The starting design is a 116-residue nanobody that sits against strands and loops of a bacterial CHRD domain-containing protein, using all three CDRs.

Target sequence: MTVSLGQQNGSGESGSATLTKVGDRTKVVINLQSSSATAISQPAHIHKGSCAKLDPTPQYALTNVRVGKSTTTVNVKLDDLRKGSYAINVHKSMADLKTYVACGDIGSAKPSPSGGSGGYKY

Starting design: QVQLVESGGGLVRTGGSLRLSCAASGSVDSTYVFKWYRQAPGLQREWIATIISNRETDYASSVEGRFTGSRENEETVYLYLNNLEPEDTAVYYCEVSRWWDPPDYWGQGTQVTVSS

The predicted pose of the binder on its target:
């Protein structure tokens, strides 16, 4: 399956993640594009929630995005990620983990709680 | 409340090595991230390393390949300083925080002095 990664906080970074079932695990391949030169290494994780309402504590670590790429096989079933509420999130740098630069929802089994909810301005 | 104590600083010659440690007290668990900074006199504090776990670390380019961080447990990290140069002379600070939330807790620092 393919997850679209939208820019966050005006980062100019966007792309996609490809999730592939590997037995009871999931292979996650991130491809990011940037409108300007980016930091060398950007941390990436799977978080609970959606990009609009993300649990800031990461659930699964992905390899850092370097030269726009990250490849990780995580010890979680793809069906469990799809069935739950999870997002792929990319942080600005190892020095600035609090600033998000790209995010995409994995599972959409639950629609957004409200289509016009301004409460998710983060 | 978290308190941090850095140790392991000292005087070494160019090319020498040191091991810095940062020990946290209080309720520090795996949701906390450790960082190392340094500050030379008259300069701004410089980020040099982030240690999330032993498999999730990164370094400033100025120290990459010479400095290595490790996390012994939830409350203690080390920074191994190798091939030290006079420009590495600084007070080294440990910082710990949760991913998203201040407060950031800081130690009082440990002095590293590299002589030629």
């Amino acid at each position: 399956m393919t997850v679209s990664l939208g820019q966050q906080n005006g980062s100019g970074e966007s792309g996609s993640a490809t999730l592939t079932k590997v037995g009871d695990r999931t292979k996650v391949v991130i491809n990011l594009q940037s409108s300007s030169a980016t930091a060398i290494s950007q941390p990436a994780h799977i978080h609970k929630g959606s990009c609009a309402k993300l649990d800031p504590t990461p659930q699964y670590a992905l390899t850092n995005v370097r030269v726009g790429k990250s490849t990780t096989t995580v010890n979680v079933k793809l069906d469990d990620l799809r069935k739950g509420s999870y997002a792929i999130n990319v942080h600005k740098s190892m020095a600035d983990l609090k600033t998000y630069v790209a995010c995409g929802d994995i599972g959409s089994a639950k629609p957004s709680p409200s289509g016009g909810s301004g409460g998710y301005k983060y | 409340q978290v308190q941090l104590v850095e140790s392991g600083g000292g005087l070494v010659r160019t090319g020498g090595s040191l091991r810095l440690s940062c020990a946290a007290s209080g309720s520090v668990d795996s949701t906390y991230v450790f960082k190392w900074y340094r500050q030379a006199p008259g300069l701004q504090r410089e980020w040099i390393a982030t240690i999330i776990s032993n498999r999730e670390t990164d370094y400033a380019s100025s120290v990459e390949g010479r400095f290595t961080g490790s996390r012994e447990n939830e409350e203690t990290v080390y920074l191994y300083l190798n091939n030290l140069e006079p420009e590495d002379t600084a007070v080294y600070y440990c910082e710990v925080s949760r991913w998203w939330d201040p407060p950031d807790y800081w130690g009082q620092g440990t002095q590293v002095t590299v002589s030629s």

All structures and outcomes here are computed predictions, and none has been tested experimentally. Numbering runs sequentially along each chain, not by an antibody scheme.

The binder's Val33, Trp47, Thr50 and Ile52 gather around target Met94, Ala95 and Leu97, while its Lys35 and Thr50 hydrogen-bond to that loop's backbone. In CDR2, Glu56 bonds to target His45 and Asp58 to target Ser41. In CDR3, Trp99 lies against target His45, Pro58, His91 and Leu97, Trp100 covers target Pro56 and Thr57, and Asp104 forms a salt bridge with target Lys98. Each step mutates the template, meaning the best design so far.

## Step 1: D58M

Problem: What happens when methionine replaces Asp58 in CDR2?

Solution: D58M is predicted to destabilize the complex. Aspartate bonds to target Ser41 and rests against Met94, whereas the mutant cannot be placed reliably. Losing the bond or lengthening the side chain could be responsible.

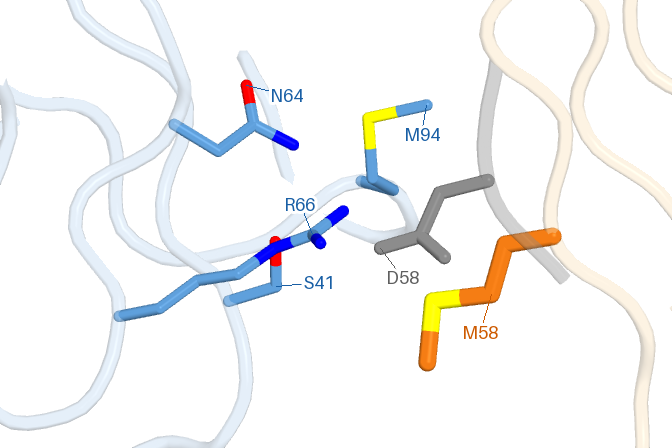
D58M near target Ser41, Asn64, Arg66 and Met94, with the old side chain gray, the new one orange and target residues blue. Only one of the repeated predictions is pictured each time, with dashes for its possible hydrogen bonds; only those that persist from model to model count as bonds in the text.

## Step 2: K35M

Problem: Can methionine stand in for Lys35 of CDR1?

Solution: K35M comes out behind in the prediction, with an uncertain binding position. Methionine has a similar shape but lacks the amino group that bonds to the backbone of target Ala95, which suggests that this bond matters.

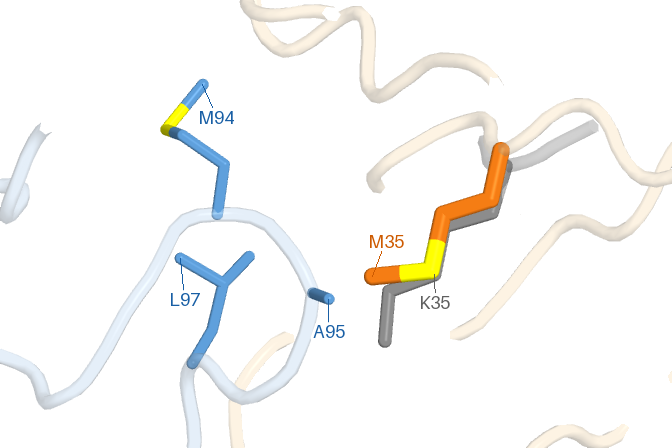
K35M beside target Met94, Ala95 and Leu97.

## Step 3: D58S

Problem: How does a small, polar serine fare at binder position 58?

Solution: D58S is a predicted loss. Serine could in principle inherit aspartate's hydrogen bond to target Ser41, but no dependable arrangement emerges. A hydroxyl alone is apparently insufficient.

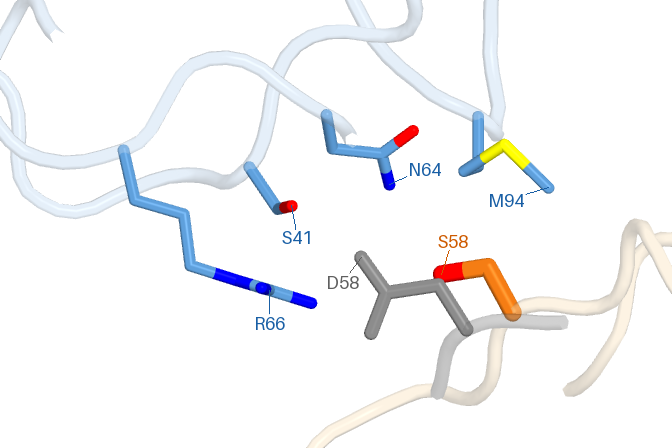
D58S with target Ser41, Asn64, Arg66 and Met94.

## Step 4: D104Y

Problem: What follows from putting tyrosine in place of CDR3's Asp104?

Solution: D104Y is predicted to destabilize the complex. A neutral ring cannot keep the salt bridge to target Lys98, and the binder's placement becomes doubtful. Either lost charge or added bulk may be the cause.

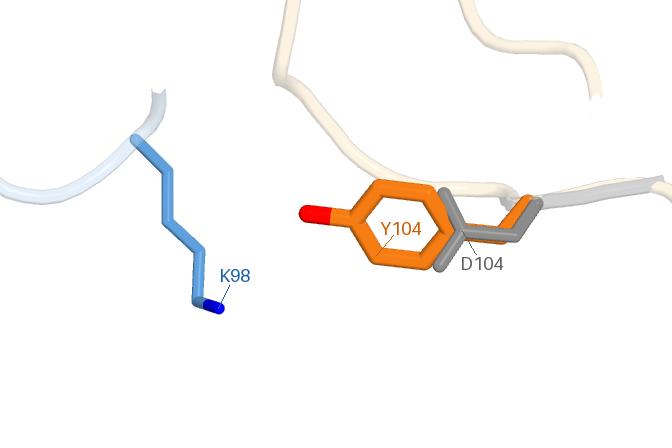
D104Y next to target Lys98.

## Step 5: T50L

Problem: Does leucine suit the site of Thr50 in CDR2?

Solution: T50L comes out behind. Threonine both touches target Met94 and bonds to its backbone. Leucine is larger and has no hydroxyl, which may explain why the mutant finds no convincing fit.

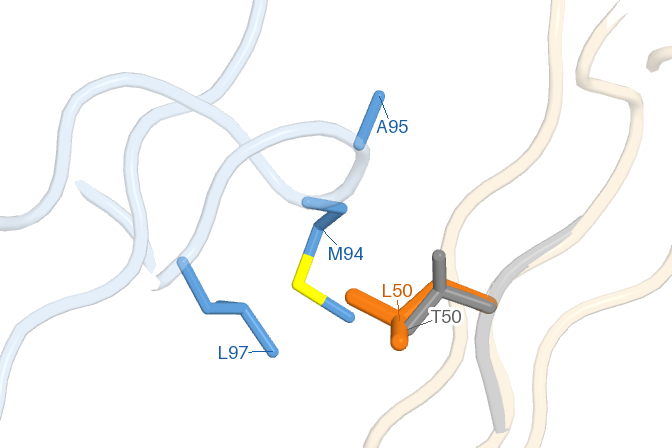
T50L laid onto the template's pose, near target Met94, Ala95 and Leu97.

## Step 6: T50Y and E56N

Problem: What if CDR2 takes tyrosine at 50 and asparagine at 56?

Solution: T50Y with E56N is a predicted loss, so the starting design remains the template. The original residues bond to target Met94 and His45, respectively, while the mutant's contacts are uncertain. Tyrosine may crowd the loop and asparagine may fall short of His45, but their effects cannot be separated.

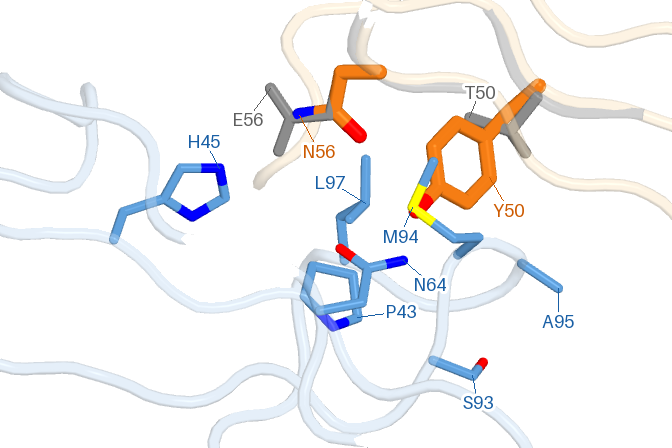
T50Y and E56N overlaid on the template's pose, with target residues including His45 and Met94.

## Step 7: P102E

Problem: How does CDR3 respond when Pro102 becomes glutamate?

Solution: P102E is a large predicted gain and enters the template. Proline only grazes target Lys98, whereas Glu102 makes a backbone hydrogen bond to it. Removing proline's ring may let the loop adjust, and a negative charge plausibly suits the nearby lysine.

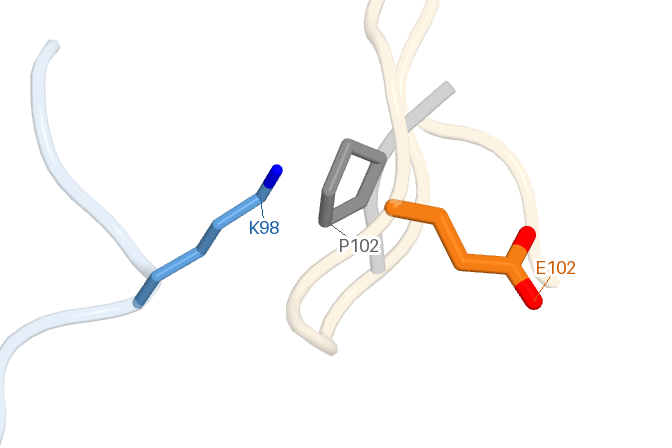
P102E beside target Lys98.

## Step 8: T57K and D58G

Problem: What do lysine at 57 and glycine at 58 do together in CDR2?

Solution: T57K with D58G is predicted to stabilize the complex, and both are carried forward. Binder residue 57 just brushes target Met94 before and after, while Gly58 gives up the bond to target Ser41 and most contact with Met94. These contacts do not explain the gain, and neither mutation can take sole credit.

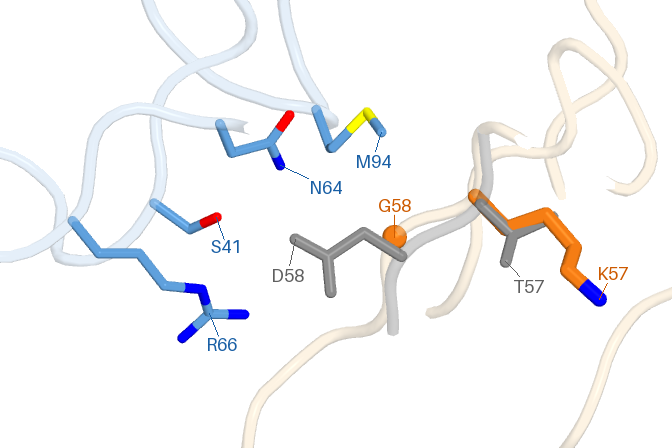
T57K and D58G near target Ser41, Asn64, Arg66 and Met94.

## Step 9: R98K

Problem: Does exchanging the binder's Arg98 for lysine matter?

Solution: R98K comes out about level and is not kept. Both CDR3 side chains are positive, and both make only glancing contact with the target's own Lys98.

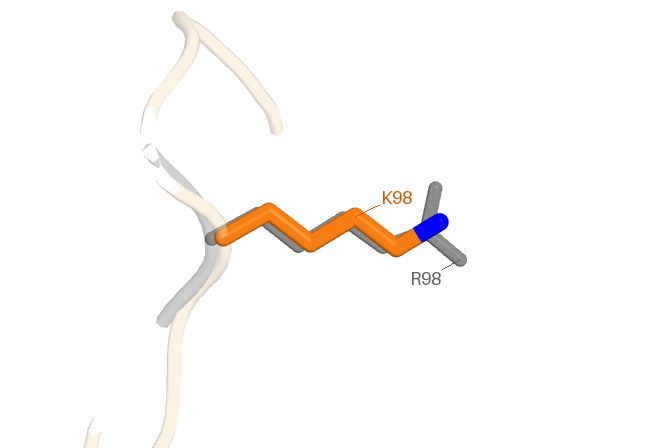
R98K, with no target residue close enough to draw.

## Step 10: E56Q and E102Y

Problem: What happens when binder Glu56 becomes glutamine and Glu102 becomes tyrosine?

Solution: E56Q with E102Y falls far behind in the prediction. Gln56 keeps the contacts with target His45 and adds bonds to Asn64 and the Leu62 backbone. Binder residue 102 only skims target Lys98 in both the current template and the mutant. However, two template contacts disappear: binder Trp99 against target Pro56, and binder Trp100's backbone bond to target Lys98. Extra hydrogen bonds need not improve a design, and either lost charge might contribute.

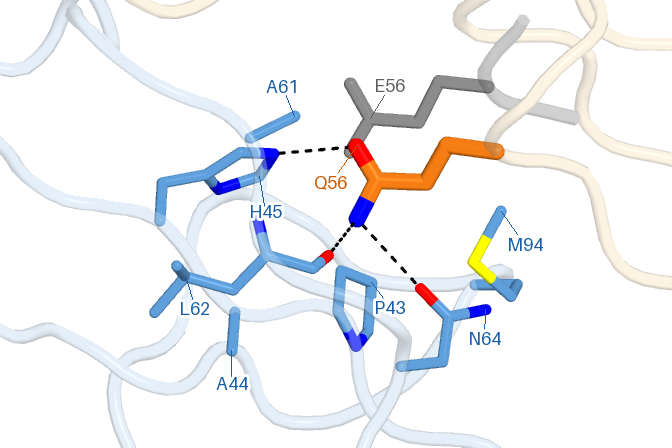
E56Q among target residues including His45, Leu62 and Asn64.

## Step 11: D104V

Problem: How does valine fare in place of binder Asp104?

Solution: D104V leaves the prediction essentially unchanged, and Asp104 stays. The salt bridge and binder Trp100's backbone bond to target Lys98 both vanish, while binder Asp101 settles against that lysine, perhaps compensating. The bridge appears dispensable in this template.

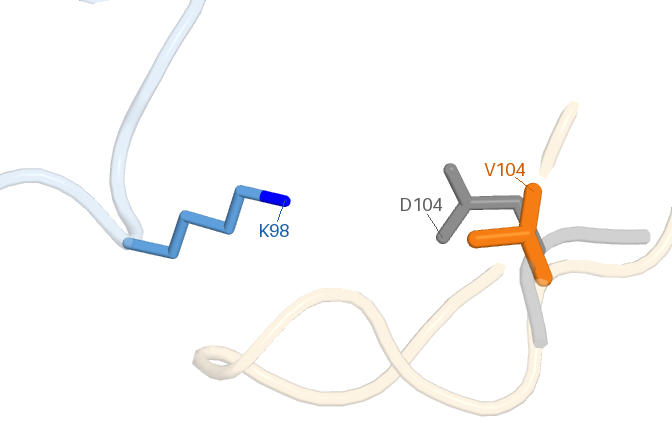
D104V near target Lys98.

## Step 12: E56A and R98K

Problem: What comes of pairing alanine at binder position 56 with lysine at 98?

Solution: E56A with R98K is a large predicted loss. Alanine loses target His45 and merely brushes Met94, while binder residue 98 loses its faint target contact. Since R98K alone is neutral, E56A is the likely cause.

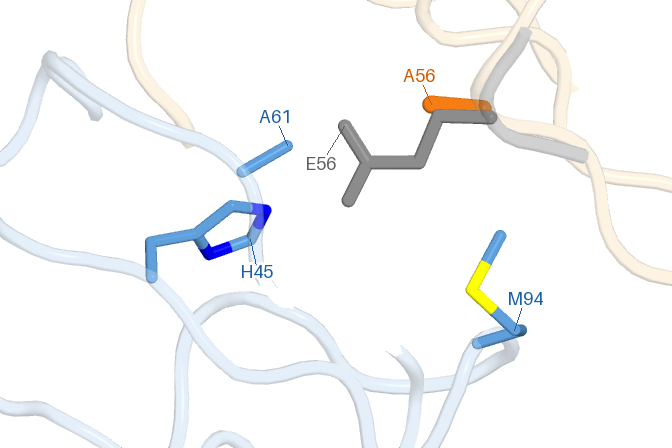
E56A with target His45, Ala61 and Met94.

## Step 13: G58I

Problem: What does isoleucine do in place of CDR2's Gly58?

Solution: G58I is predicted to destabilize the complex greatly. Glycine hardly meets target Met94, and with isoleucine the binder has no reliable placement. Together with D58M, this suggests that large hydrophobic side chains fit poorly here.

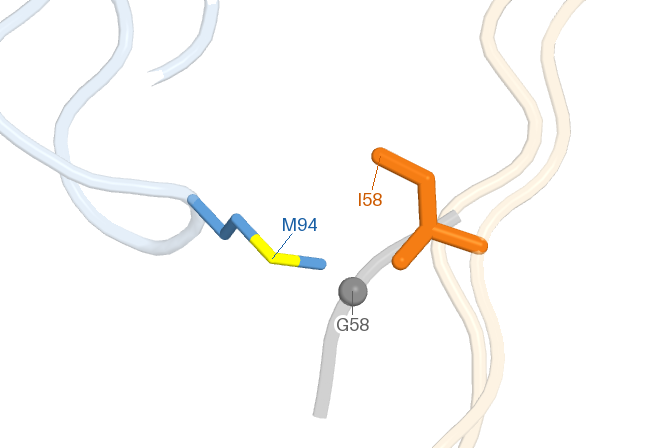
G58I beside target Met94.

## Step 14: R98N

Problem: What if binder Arg98 gives way to uncharged asparagine?

Solution: R98N brings no clear predicted change, and the template stands. Asparagine, like arginine, scarcely reaches target Lys98, so this position seems to contribute little.

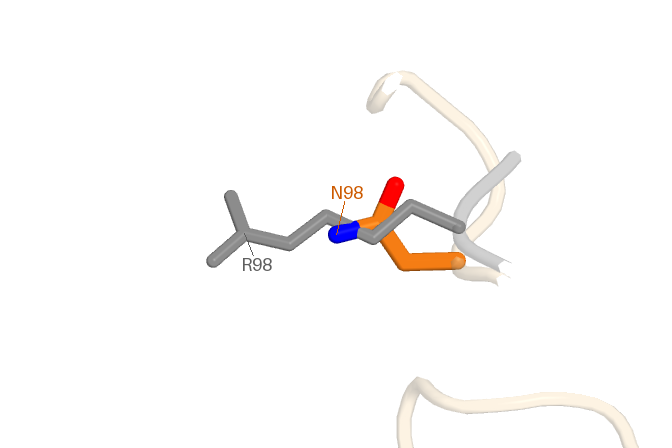
R98N, with no target residue within drawing range.

## Step 15: I52V and E102L

Problem: How do valine at CDR2 position 52 and leucine at CDR3 position 102 combine?

Solution: I52V with E102L comes out behind. Ile52 presses against target Leu97, which the shorter valine only grazes. Leu102 stays marginal to target Lys98, whose backbone bond from binder Trp100 is replaced by one from Asp101, and binder Trp99 leaves target Pro56. Either mutation could account for the loss.

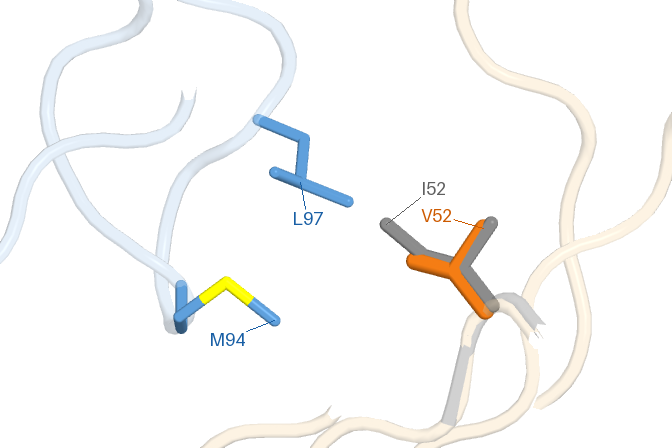
I52V near target Met94 and Leu97.

## Step 16: E56V

Problem: Can hydrophobic valine serve at binder position 56?

Solution: E56V is a large predicted loss. Its short, branched side chain cannot reproduce glutamate's hydrogen bond to target His45, a plausible reason why no trustworthy binding mode appears.

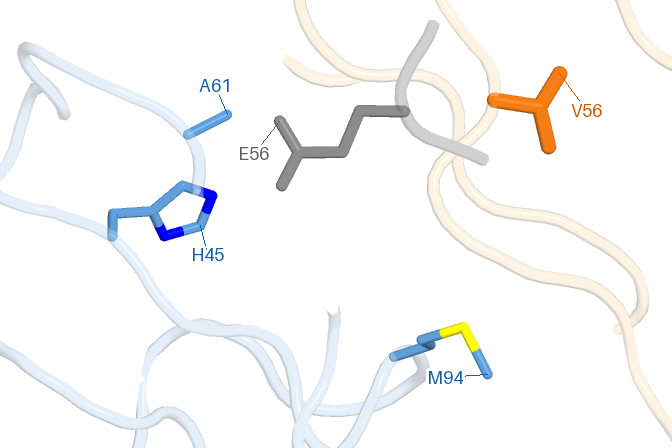
E56V with target His45, Ala61 and Met94.

## Step 17: E56H

Problem: Can polar, aromatic histidine serve at the same position?

Solution: E56H comes out far behind in the prediction. His56 bonds to target Asn64 and leans on Met94 but abandons His45, while binder Trp99 loses target Pro56 and Thr57. The new contacts apparently cannot replace the old ones.

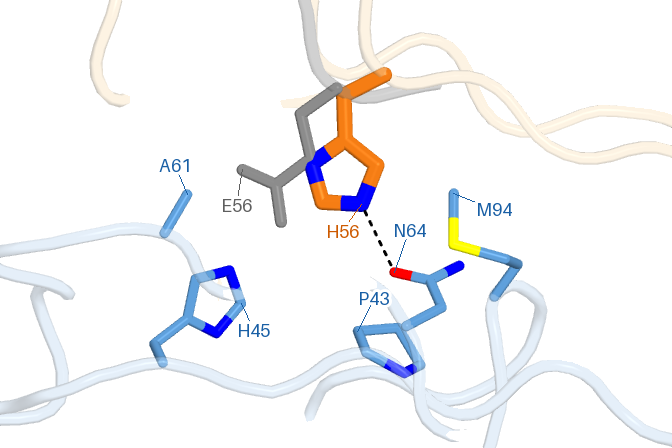
E56H among target residues including His45, Asn64 and Met94.

## Step 18: D101L

Problem: What happens when leucine replaces Asp101 in CDR3?

Solution: D101L is predicted to destabilize the complex. Aspartate lightly touches target Lys98, and leucine has no lasting partner. Binder Trp100 now rests against target Lys98 and Tyr100 but loses its backbone bond, and binder Trp99 loses target Pro56. The effect may be indirect, through loop shape.

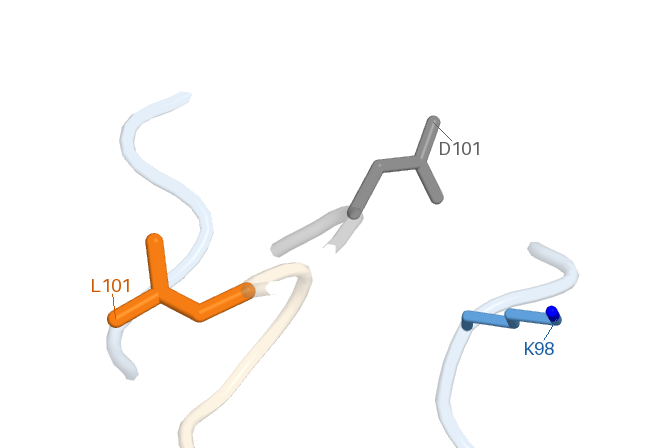
D101L beside target Lys98.

## Step 19: W100G

Problem: What follows from reducing CDR3's Trp100 to glycine?

Solution: W100G comes out ahead in the prediction and joins the template. Tryptophan covers target Pro56 and makes a backbone bond to Lys98, whereas glycine only brushes both. The contacts do not explain the gain, although a more flexible neighbour might help binder Trp99 settle.

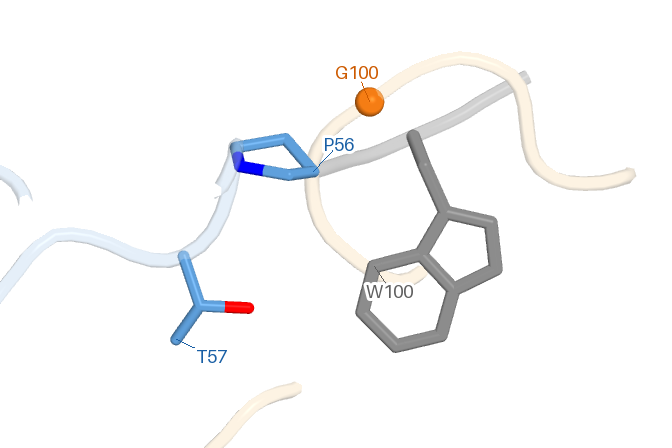
W100G near target Pro56 and Thr57.

## The resulting design

The best design carries T57K, D58G, W100G and P102E. It comes out far ahead of the start in the prediction, with a confidently modelled interface.

Final design: QVQLVESGGGLVRTGGSLRLSCAASGSVDSTYVFKWYRQAPGLQREWIATIISNREKGYASSVEGRFTGSRENEETVYLYLNNLEPEDTAVYYCEVSRWGDEPDYWGQGTQVTVSS

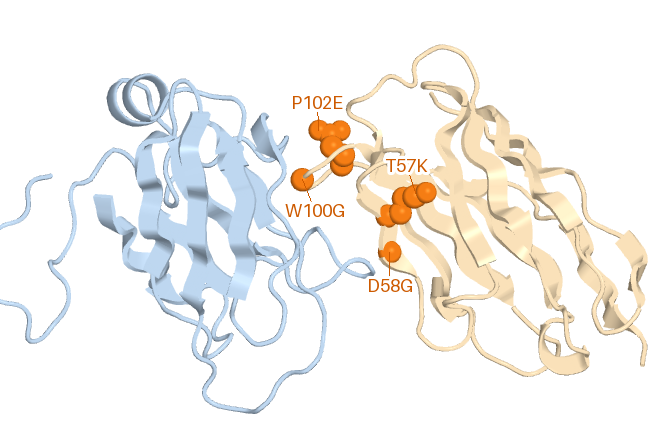
The whole final complex, with the target pale blue, the binder pale orange and side chains that differ from the start as orange spheres.

## What this target wants

The predictions favor a binder that meets the target's Met94 to Leu97 loop with both polar and hydrophobic groups. Binder Lys35 and the small, hydroxyl-bearing Thr50 bond to its backbone, while Val33, Trp47 and Ile52 surround its side chains. Binder Trp99 spans target His45, Pro56, Thr57, Pro58, His91 and Leu97. Val33, Trp47 and Trp99 are never mutated, so their importance is inferred from contacts alone.

Glutamate is favored at binder position 56, facing target His45, and every design that replaces it falls behind. In CDR3, the predictions favor Gly100, Asp101 and Glu102, a presumably flexible, acidic stretch beside target Lys98. Binder Gly58 is favored in combination with Lys57. Binder position 98 tolerates lysine or asparagine, and 104 tolerates valine, although tyrosine there is a loss in the starting design.

The changes to avoid are hydrophobic replacements at binder positions 35, 50, 56, 58 and 101. Added contacts alone are a poor guide, since several mutants gain new ones yet fall behind while binder Trp99 slips off target Pro56.